# Fitting a nanobody to an Achromobacter DUF1488 protein

How do you grip a surface that is both oily and charged? This site on a DUF1488 domain-containing protein from Achromobacter mixes aromatic and aliphatic side chains with arginines, a glutamate and exposed backbone. A binder has to cover the greasy parts without leaving polar groups stranded, cut off from water with no partner.

The target sequence is: MGAWPQRHIDGFEVECQVIRLDTGMLAIEVAVCRRVAGEFERRWSLPRFVTFEDPGTARRHAELVLSGIVSVDEATGEPRYGIL

The starting nanobody is: QVQLVETGGGLVQPGGSLRLSCAASGFTVSSSYMGWARQVPGKGLEWVSYIFRNGFAFYQSSVKGRFTISRDNAKSTVYLQMNSLKPEDTAVYYCARAPSSSEFYSGGEAPVYWGQGTQVTVSS

Folding the sequences together gives this model.
């Protein structure tokens, strides 16, 4: 089922995906899609020094990041990490 | 010109502590992702910790609870406090910077800037 964890935030679908880099390492991207329109999609990323060898570890970190997103900017689709 | 200079490495016994410092110049540390990665001999580079622009910190599971990243914006310095050190923490530690205008990068991969590294050896 949906390959990656996702949430509905401020009218957007937010999905934290694990991707494979050219180096063979794994990284995390945040895909933001406006649910109603269906044609809006923006991709945001963690810094590329944040990489993983193990898919399970990458997925757990993706879940952690997703859980801390508190809002999505209505105009730009930019996710905001809330706490602290 | 962006520069990152790590200091504070050395030889320490298991269970000991070290504090690494990363002196940054040529940019504002609070406007960048800052982090630490390490390279264990014979292995690839692995991230250890990073801190978001808003101050929220993340840790690799193998160091969580033992290591603490912090930032002193007035001194343009990032720290890694390493407690309860183990032999498997032996590595060259690198400071990393990824510039960002937001908490997340837009549209793809951002460049990563690295320091020269500082050796940490944990041995009896």

All structures and binding changes here come from computation, with nothing measured at the bench. Residues are numbered sequentially along each chain, and mutations always belong to the nanobody, whose binding loops are CDR1, CDR2 and CDR3. Each candidate is built on the current lead and compared with it, and its mutations carry forward only if it takes over.

## 1. Could F56I+F104Y+S106L give the binder a tighter hold?

No, the predicted hold stays similar. In CDR2, I56 still rests on target Y81. In CDR3, residue 104 leaves a hydrophobic cluster that includes target W44, L46 and V65 for target S45, while L106 loses the serine's hydrogen bond to target R42. The contacts don't explain why these losses cost so little.

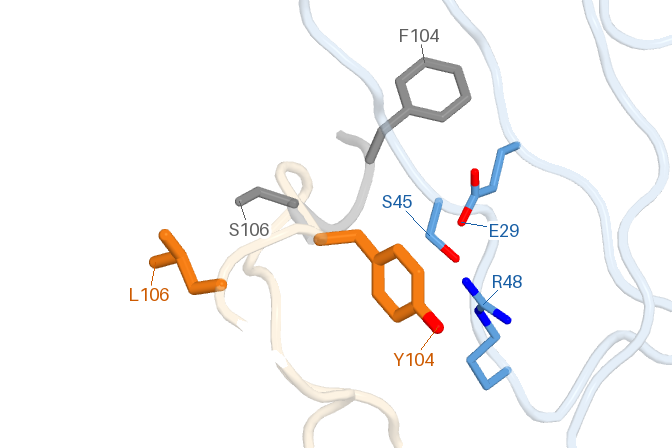
F104Y and S106L near target E29, S45 and R48, with the old binder laid onto the new pose, old side chains gray, new ones orange and target residues blue. The close-ups each come from a single predicted structure, whose polar contacts are dashed; only those that persist from model to model count as bonds in the text.

## 2. Is F52W likely to strengthen binding?

No, it is predicted to be neutral. This CDR2 phenylalanine lies against target L46 and Y81. Tryptophan keeps Y81 and trades L46 for V65, apparently swapping one greasy contact for an equivalent one.

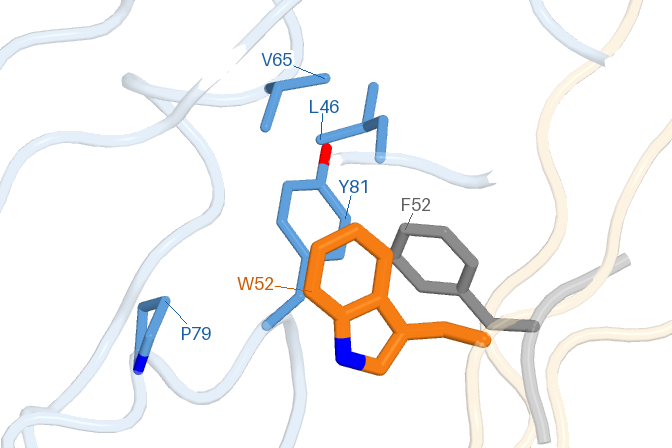
F52W among target L46, V65, P79 and Y81.

## 3. True or false: F58S+E103Q+E109Y strengthens binding?

False; predicted binding gets far weaker, and the nanobody can't be placed reliably. In the current lead, F58 covers target H61, L64 and Y81, while E103 meets target Y81 and E109 meets target R48. Serine may be too small and polar to replace the ring, though both CDR3 charges disappear in the same step.

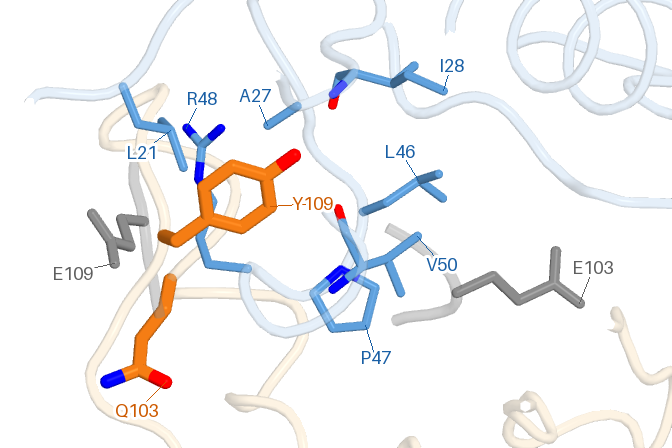
E109Y and E103Q laid onto the earlier pose, near target L46, P47 and R48.

## 4. In the model, does Y50W+G55S+F56Y+Y105L tighten or loosen the complex?

It loosens the modelled complex greatly, leaving no trustworthy arrangement. CDR2's Y50 normally sits on target F49 and V50 and hydrogen-bonds to target H61. Tryptophan is bulkier and lacks that hydroxyl, which makes it a suspect, but the other mutations could also disturb packing near target Y81 and P47.

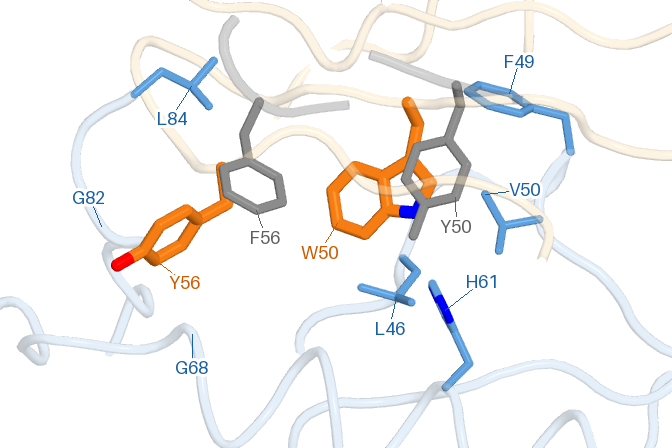
Y50W and F56Y with target F49, V50, H61 and L84.

## 5. Would you keep the F52R variant or drop it?

Drop it; predicted binding suffers badly, and no clear docking position emerges. Arginine puts a positive charge where a ring lay against target L46 and Y81. Since tryptophan is tolerated here, the likely trouble is burying that charge on a nonpolar patch.

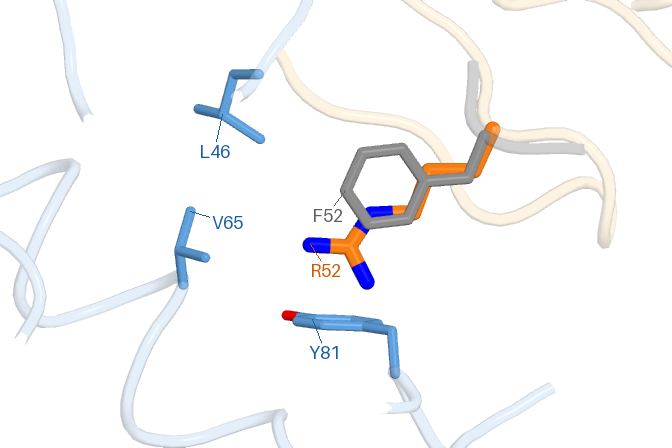
F52R laid onto the earlier pose, beside target L46, V65 and Y81.

## 6. Does Y105D outperform the current lead at binding?

Yes, it outperforms in the prediction and becomes the current lead. CDR3's Y105 had a backbone hydrogen bond to target S45 and leaned on target L46 and P47, whereas aspartate makes no lasting contact.

The nanobody shifts, however. Its R53 gains a salt bridge to target E78, which binder S102 lets go, while Y50 reaches target P47 and F56 reaches target G82. The benefit seems to come indirectly, through this repositioning.

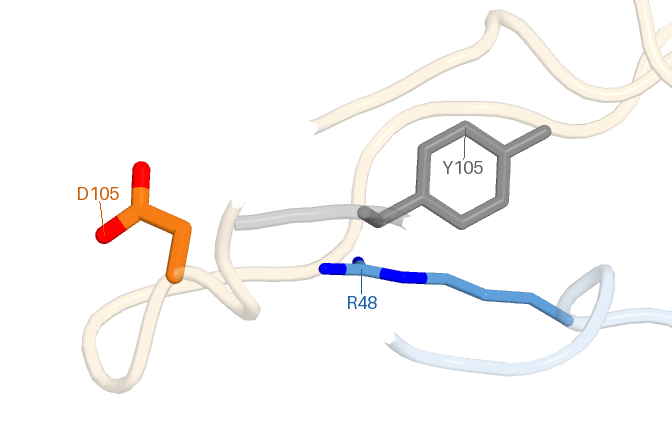
Y105D near target R48, with the old binder laid onto the new pose.

## 7. Could M34N+Y50I+S102M+E109Y tighten the hold on the target?

No, the predicted hold is far looser and its geometry uncertain. Y50I removes both the ring spanning target P47, F49 and V50 and the hydroxyl available to target H61. That is a plausible cause, but the other mutations also alter residues beside target F49, W44 and R48.

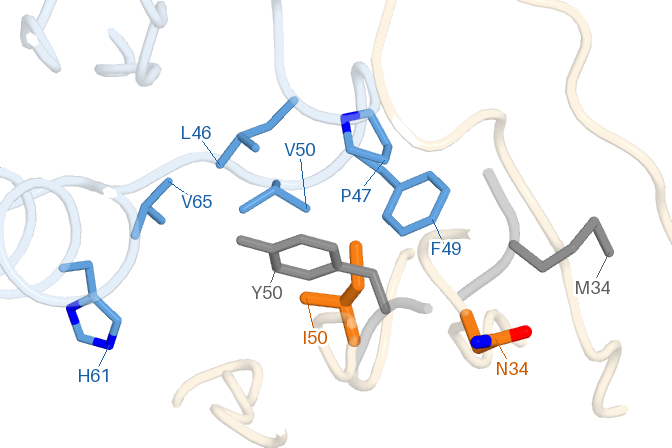
Y50I and M34N with target P47, F49, V50 and H61.

## 8. Is M34Q+F58L+A96L likely to strengthen binding?

No, it is expected to weaken it. L58 keeps target H61 and L64 but falls short of V65 and Y81. L96 still meets target F49, while Q34 loses a faint contact with that ring and binder Y50 and A98 come away from it. Extra bulk at 96 may upset the packing there, despite a new contact from binder A37.

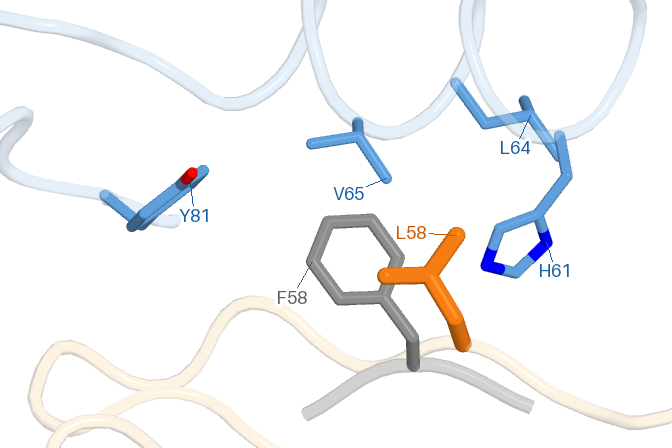
F58L beside target H61, L64, V65 and Y81.

## 9. True or false: E109D strengthens binding to the target?

False; computed binding is essentially unchanged. The shorter CDR3 acid turns a packing contact with target R48 into a salt bridge. Such pairs often gain little, because both charges must shed water to meet, and that may apply here.

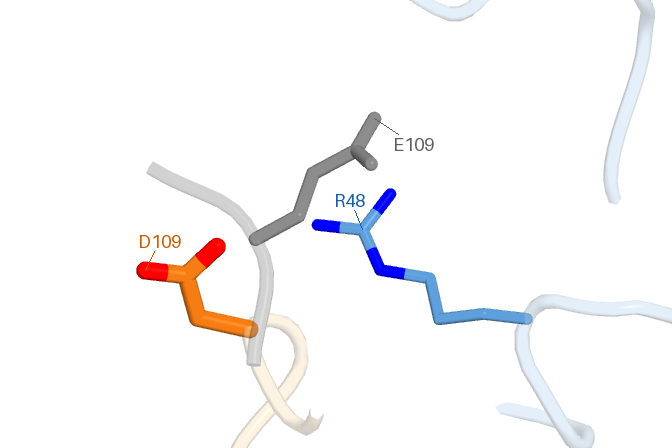
E109D next to target R48.

## 10. Does F52Y+F58I+F104S+A110D tighten or loosen the modelled complex?

It loosens it sharply, and the model finds no convincing fit. F52Y adds a hydroxyl near target L46, and F58I removes a ring from the target helix carrying H61, L64 and V65. CDR3 also loses the ring beside target E29 and gains a charge near target R48. These effects can't be separated.

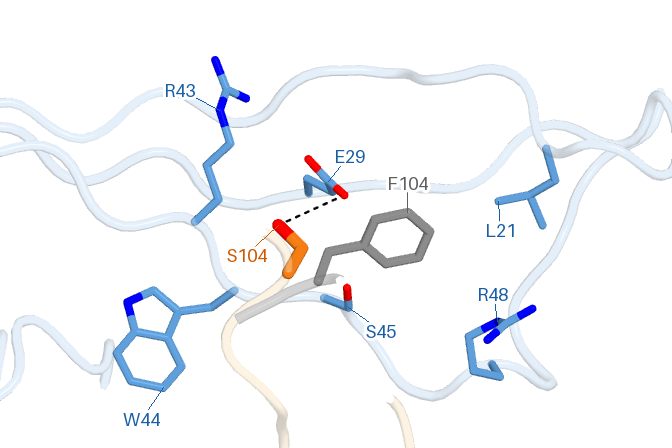
F104S with target E29, R43, W44 and S45.

## 11. Would you keep Y33N+A96M+S102D or drop it?

Drop it; predicted binding suffers. Each mutated residue keeps its partner: N33 with target P47, M96 with target F49 and D102 with target W44. Yet the binder's framework W114 loses target F49, another hint that a larger residue at 96 crowds its neighbours.

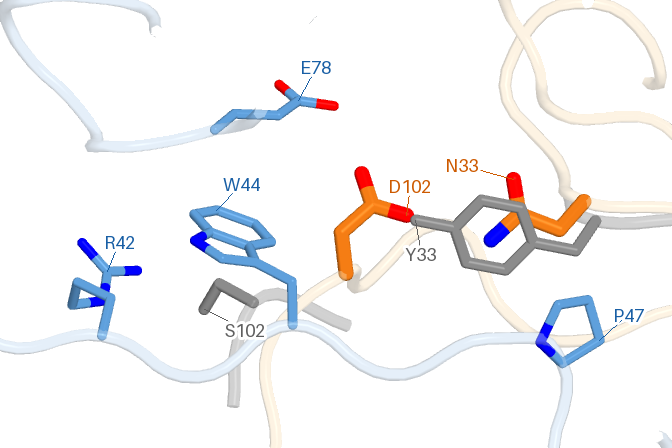
S102D and Y33N near target R42, W44, P47 and E78.

## 12. Does F58I+E103Y+F104Y bind better than the current lead?

No, it underperforms badly in the model, with no dependable bound structure. E103Y removes the charge that paired with target R42, F104Y changes the ring beside target E29, and F58I offers the target helix a smaller, branched side chain. Lost charge pairing and poorer packing could both contribute.

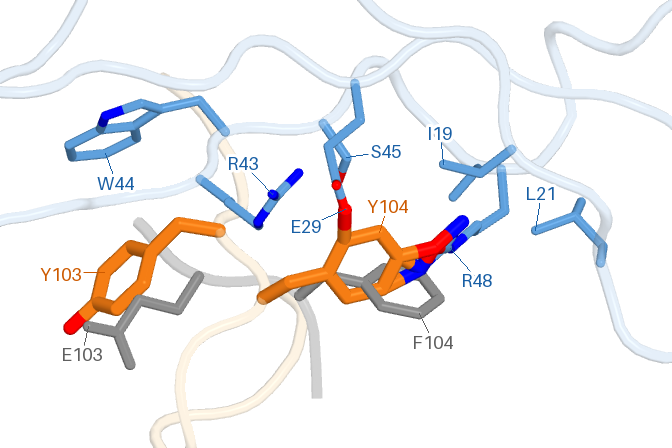
F104Y and E103Y with target E29, R43, W44 and S45.

## 13. Could Y50F+R53L+F58Y give the nanobody a firmer grip?

No, the predicted grip is much looser and its placement unresolved. Y50F deletes the hydroxyl facing target H61, R53L gives up the salt bridge to target E78, and F58Y brings a hydroxyl toward target L64 and V65. Together they seem to put polarity in unsuitable places.

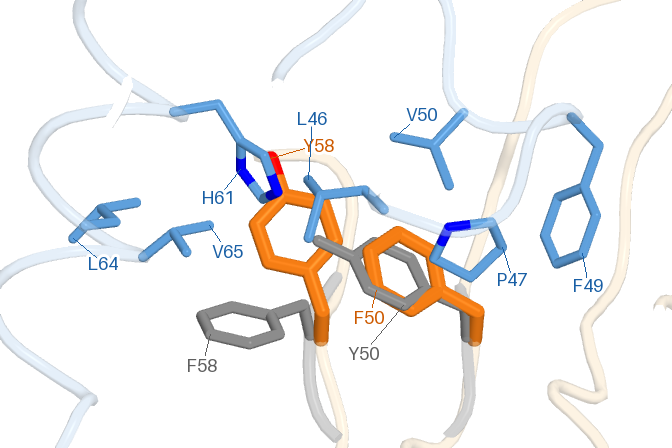
Y50F and F58Y laid onto the earlier pose, near target F49, H61, L64 and V65.

## 14. Is N54E+F58L+E109D likely to strengthen binding?

Yes, the predicted gain is large, and this becomes the current lead. In CDR2, E54 keeps the asparagine's hydrogen bond to the backbone of target Y81 and adds packing against target R80 and Y81. L58 rests on target H61 and V65, D109 stays with target R48, and F56 picks up target G68.

An acid beside target R80 is an appealing explanation, especially as binder R53 now sits near that like charge. Still, N54E is not tested alone, so the credit belongs to the set.

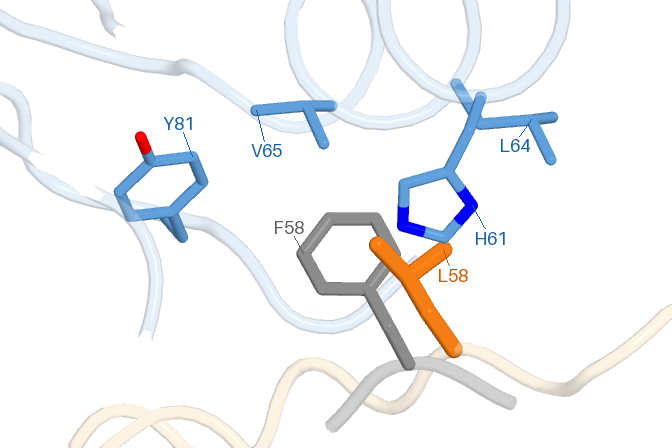
F58L against target H61, L64, V65 and Y81.

## 15. True or false: Y50R strengthens binding?

False; computed binding gets far weaker, and the complex has no reliable shape. Y50 spans target L46, P47, F49 and V50 while hydrogen-bonding to target H61. Arginine can donate hydrogen bonds, but its flexible, charged chain is probably a poor substitute for a ring in this oily spot.

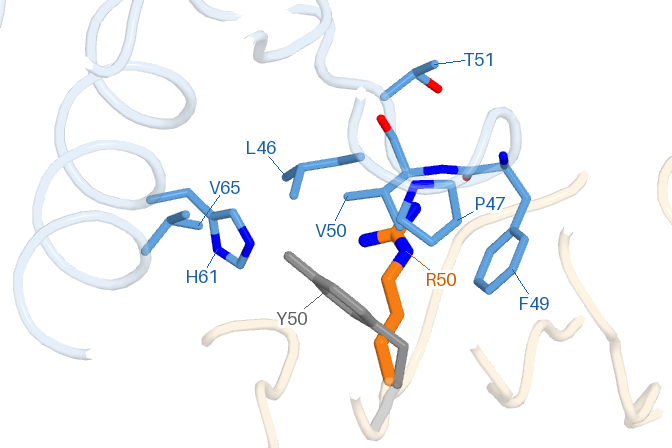
Y50R laid onto the earlier pose, among target L46, P47, F49, V50 and H61.

## 16. Does E54D+F56D+D109E tighten or loosen the complex?

It loosens the modelled complex severely, leaving the orientation in doubt. E54D and D109E only adjust the length of acids near target R80 and R48. F56D is chemically more drastic, replacing the ring on target G68 and Y81 with a charge, so it is the likeliest cause, though not isolated.

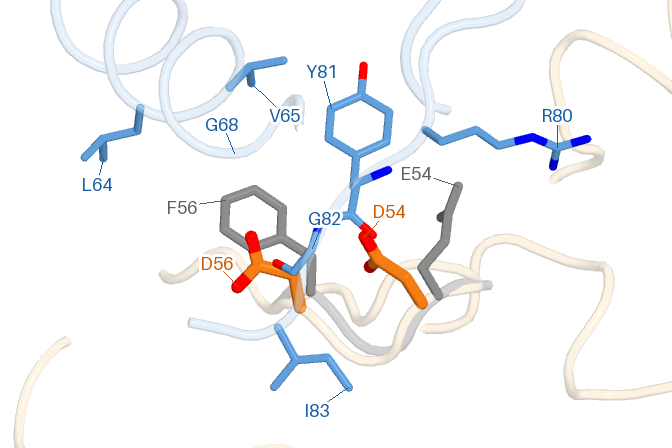
F56D and E54D laid onto the earlier pose, near target G68, R80 and Y81.

## 17. Would you keep D105Q or drop it?

Either way; predicted binding doesn't shift, so D105 stays. The aspartate has no steady partner, and glutamine only grazes target R43, W44 and S45, apparently too lightly to matter.

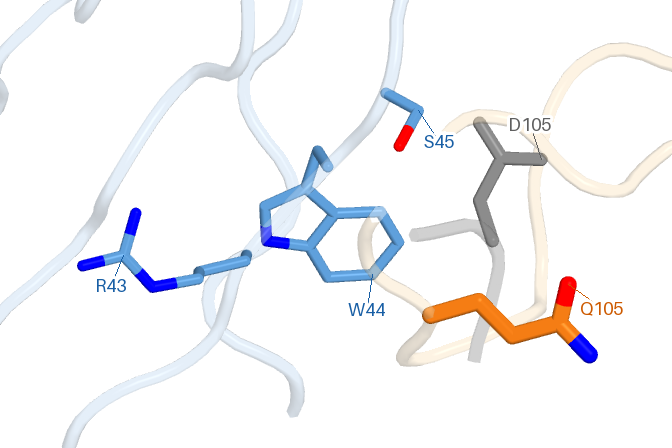
D105Q beside target R43, W44 and S45.

## 18. Does A98S+E103D+D105Y outperform the current lead?

No, they are predicted to perform alike. S98 keeps alanine's contact with target P47, and Y105 just brushes target S45. The shorter D103 loses both target W44 and the salt bridge to target R42, suggesting that these CDR3 contacts are dispensable here.

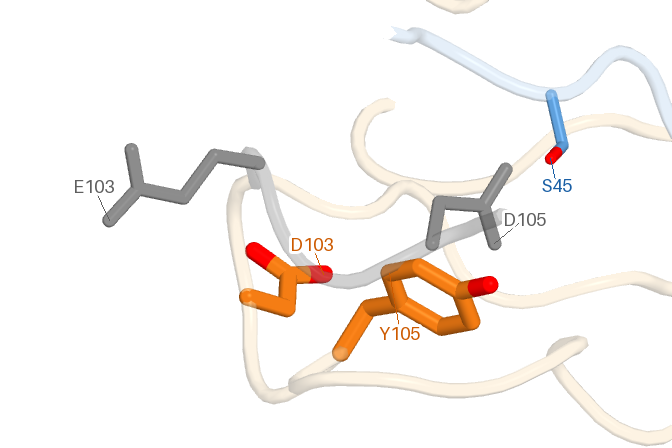
E103D and D105Y near target S45, with the old binder laid onto the new pose.

## 19. Could E54D+A57T+D105Y+A110G give the binder a tighter hold?

Yes, the predicted hold is tighter, and this becomes the current lead. D54 preserves the glutamate's contacts with target R80 and Y81, while T57, Y105 and G110 have no consistent target partner.

The new contacts are backbone to backbone: binder S106 hydrogen-bonds to target S45, and binder G108 to target S45 and R48. Glycine at 110, replacing an alanine that skimmed target R48, may let CDR3 bend into place, though no candidate tests it alone.

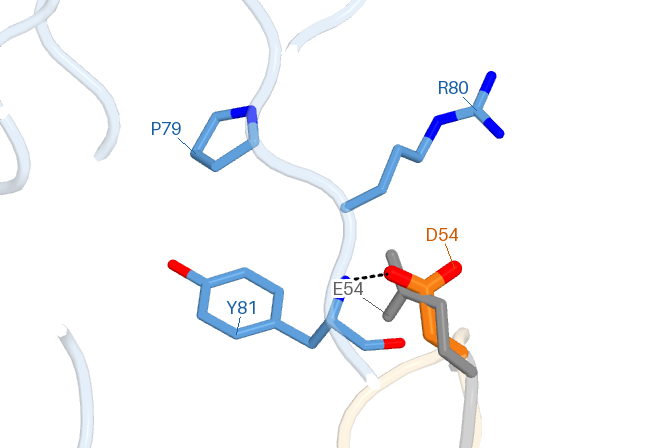
E54D with target P79, R80 and Y81.

## What this target wants from a binder

Candidate 19 is the best design overall, with far better predicted binding than the start and a confidently modelled interface. Its net changes are N54D+A57T+F58L+E109D+A110G, since position 105 returns to tyrosine.

Its sequence is: QVQLVETGGGLVQPGGSLRLSCAASGFTVSSSYMGWARQVPGKGLEWVSYIFRDGFTLYQSSVKGRFTISRDNAKSTVYLQMNSLKPEDTAVYYCARAPSSSEFYSGGDGPVYWGQGTQVTVSS

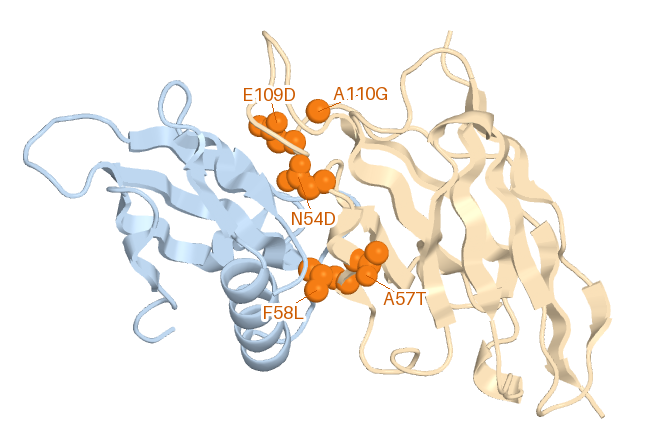
The whole final complex, with the target pale blue, the binder pale orange and side chains that differ from the start as orange spheres.

The predictions favor an aromatic centre in CDR2. Binder Y50 covers the target's L46 to V50 loop and hydrogen-bonds to target H61, and every candidate that replaces it fares far worse. Position 52 suits phenylalanine or tryptophan against target Y81. Position 56 appears to want a hydrophobic side chain, and phenylalanine or leucine can serve at 58, against the target helix.

Around target F49, the favored design keeps binder W47, V112 and W114 together with small alanines at 96 and 98, while Y33 rests on target P47. At the polar rim, it pairs R53 with target E78 and places acids at 54 and 109, beside target R80 and R48. CDR3 residues 106 and 108 bond through their backbones, while the side chain at 105 appears fairly free to vary.

The clearest thing to avoid is arginine at binder position 50 or 52. Combined mutations also caution against a charge at 56, serine, isoleucine or tyrosine at 58, and extra bulk at 96. Overall, the predictions favor rings on the oily centre, with charges and backbone hydrogen bonds around its edge.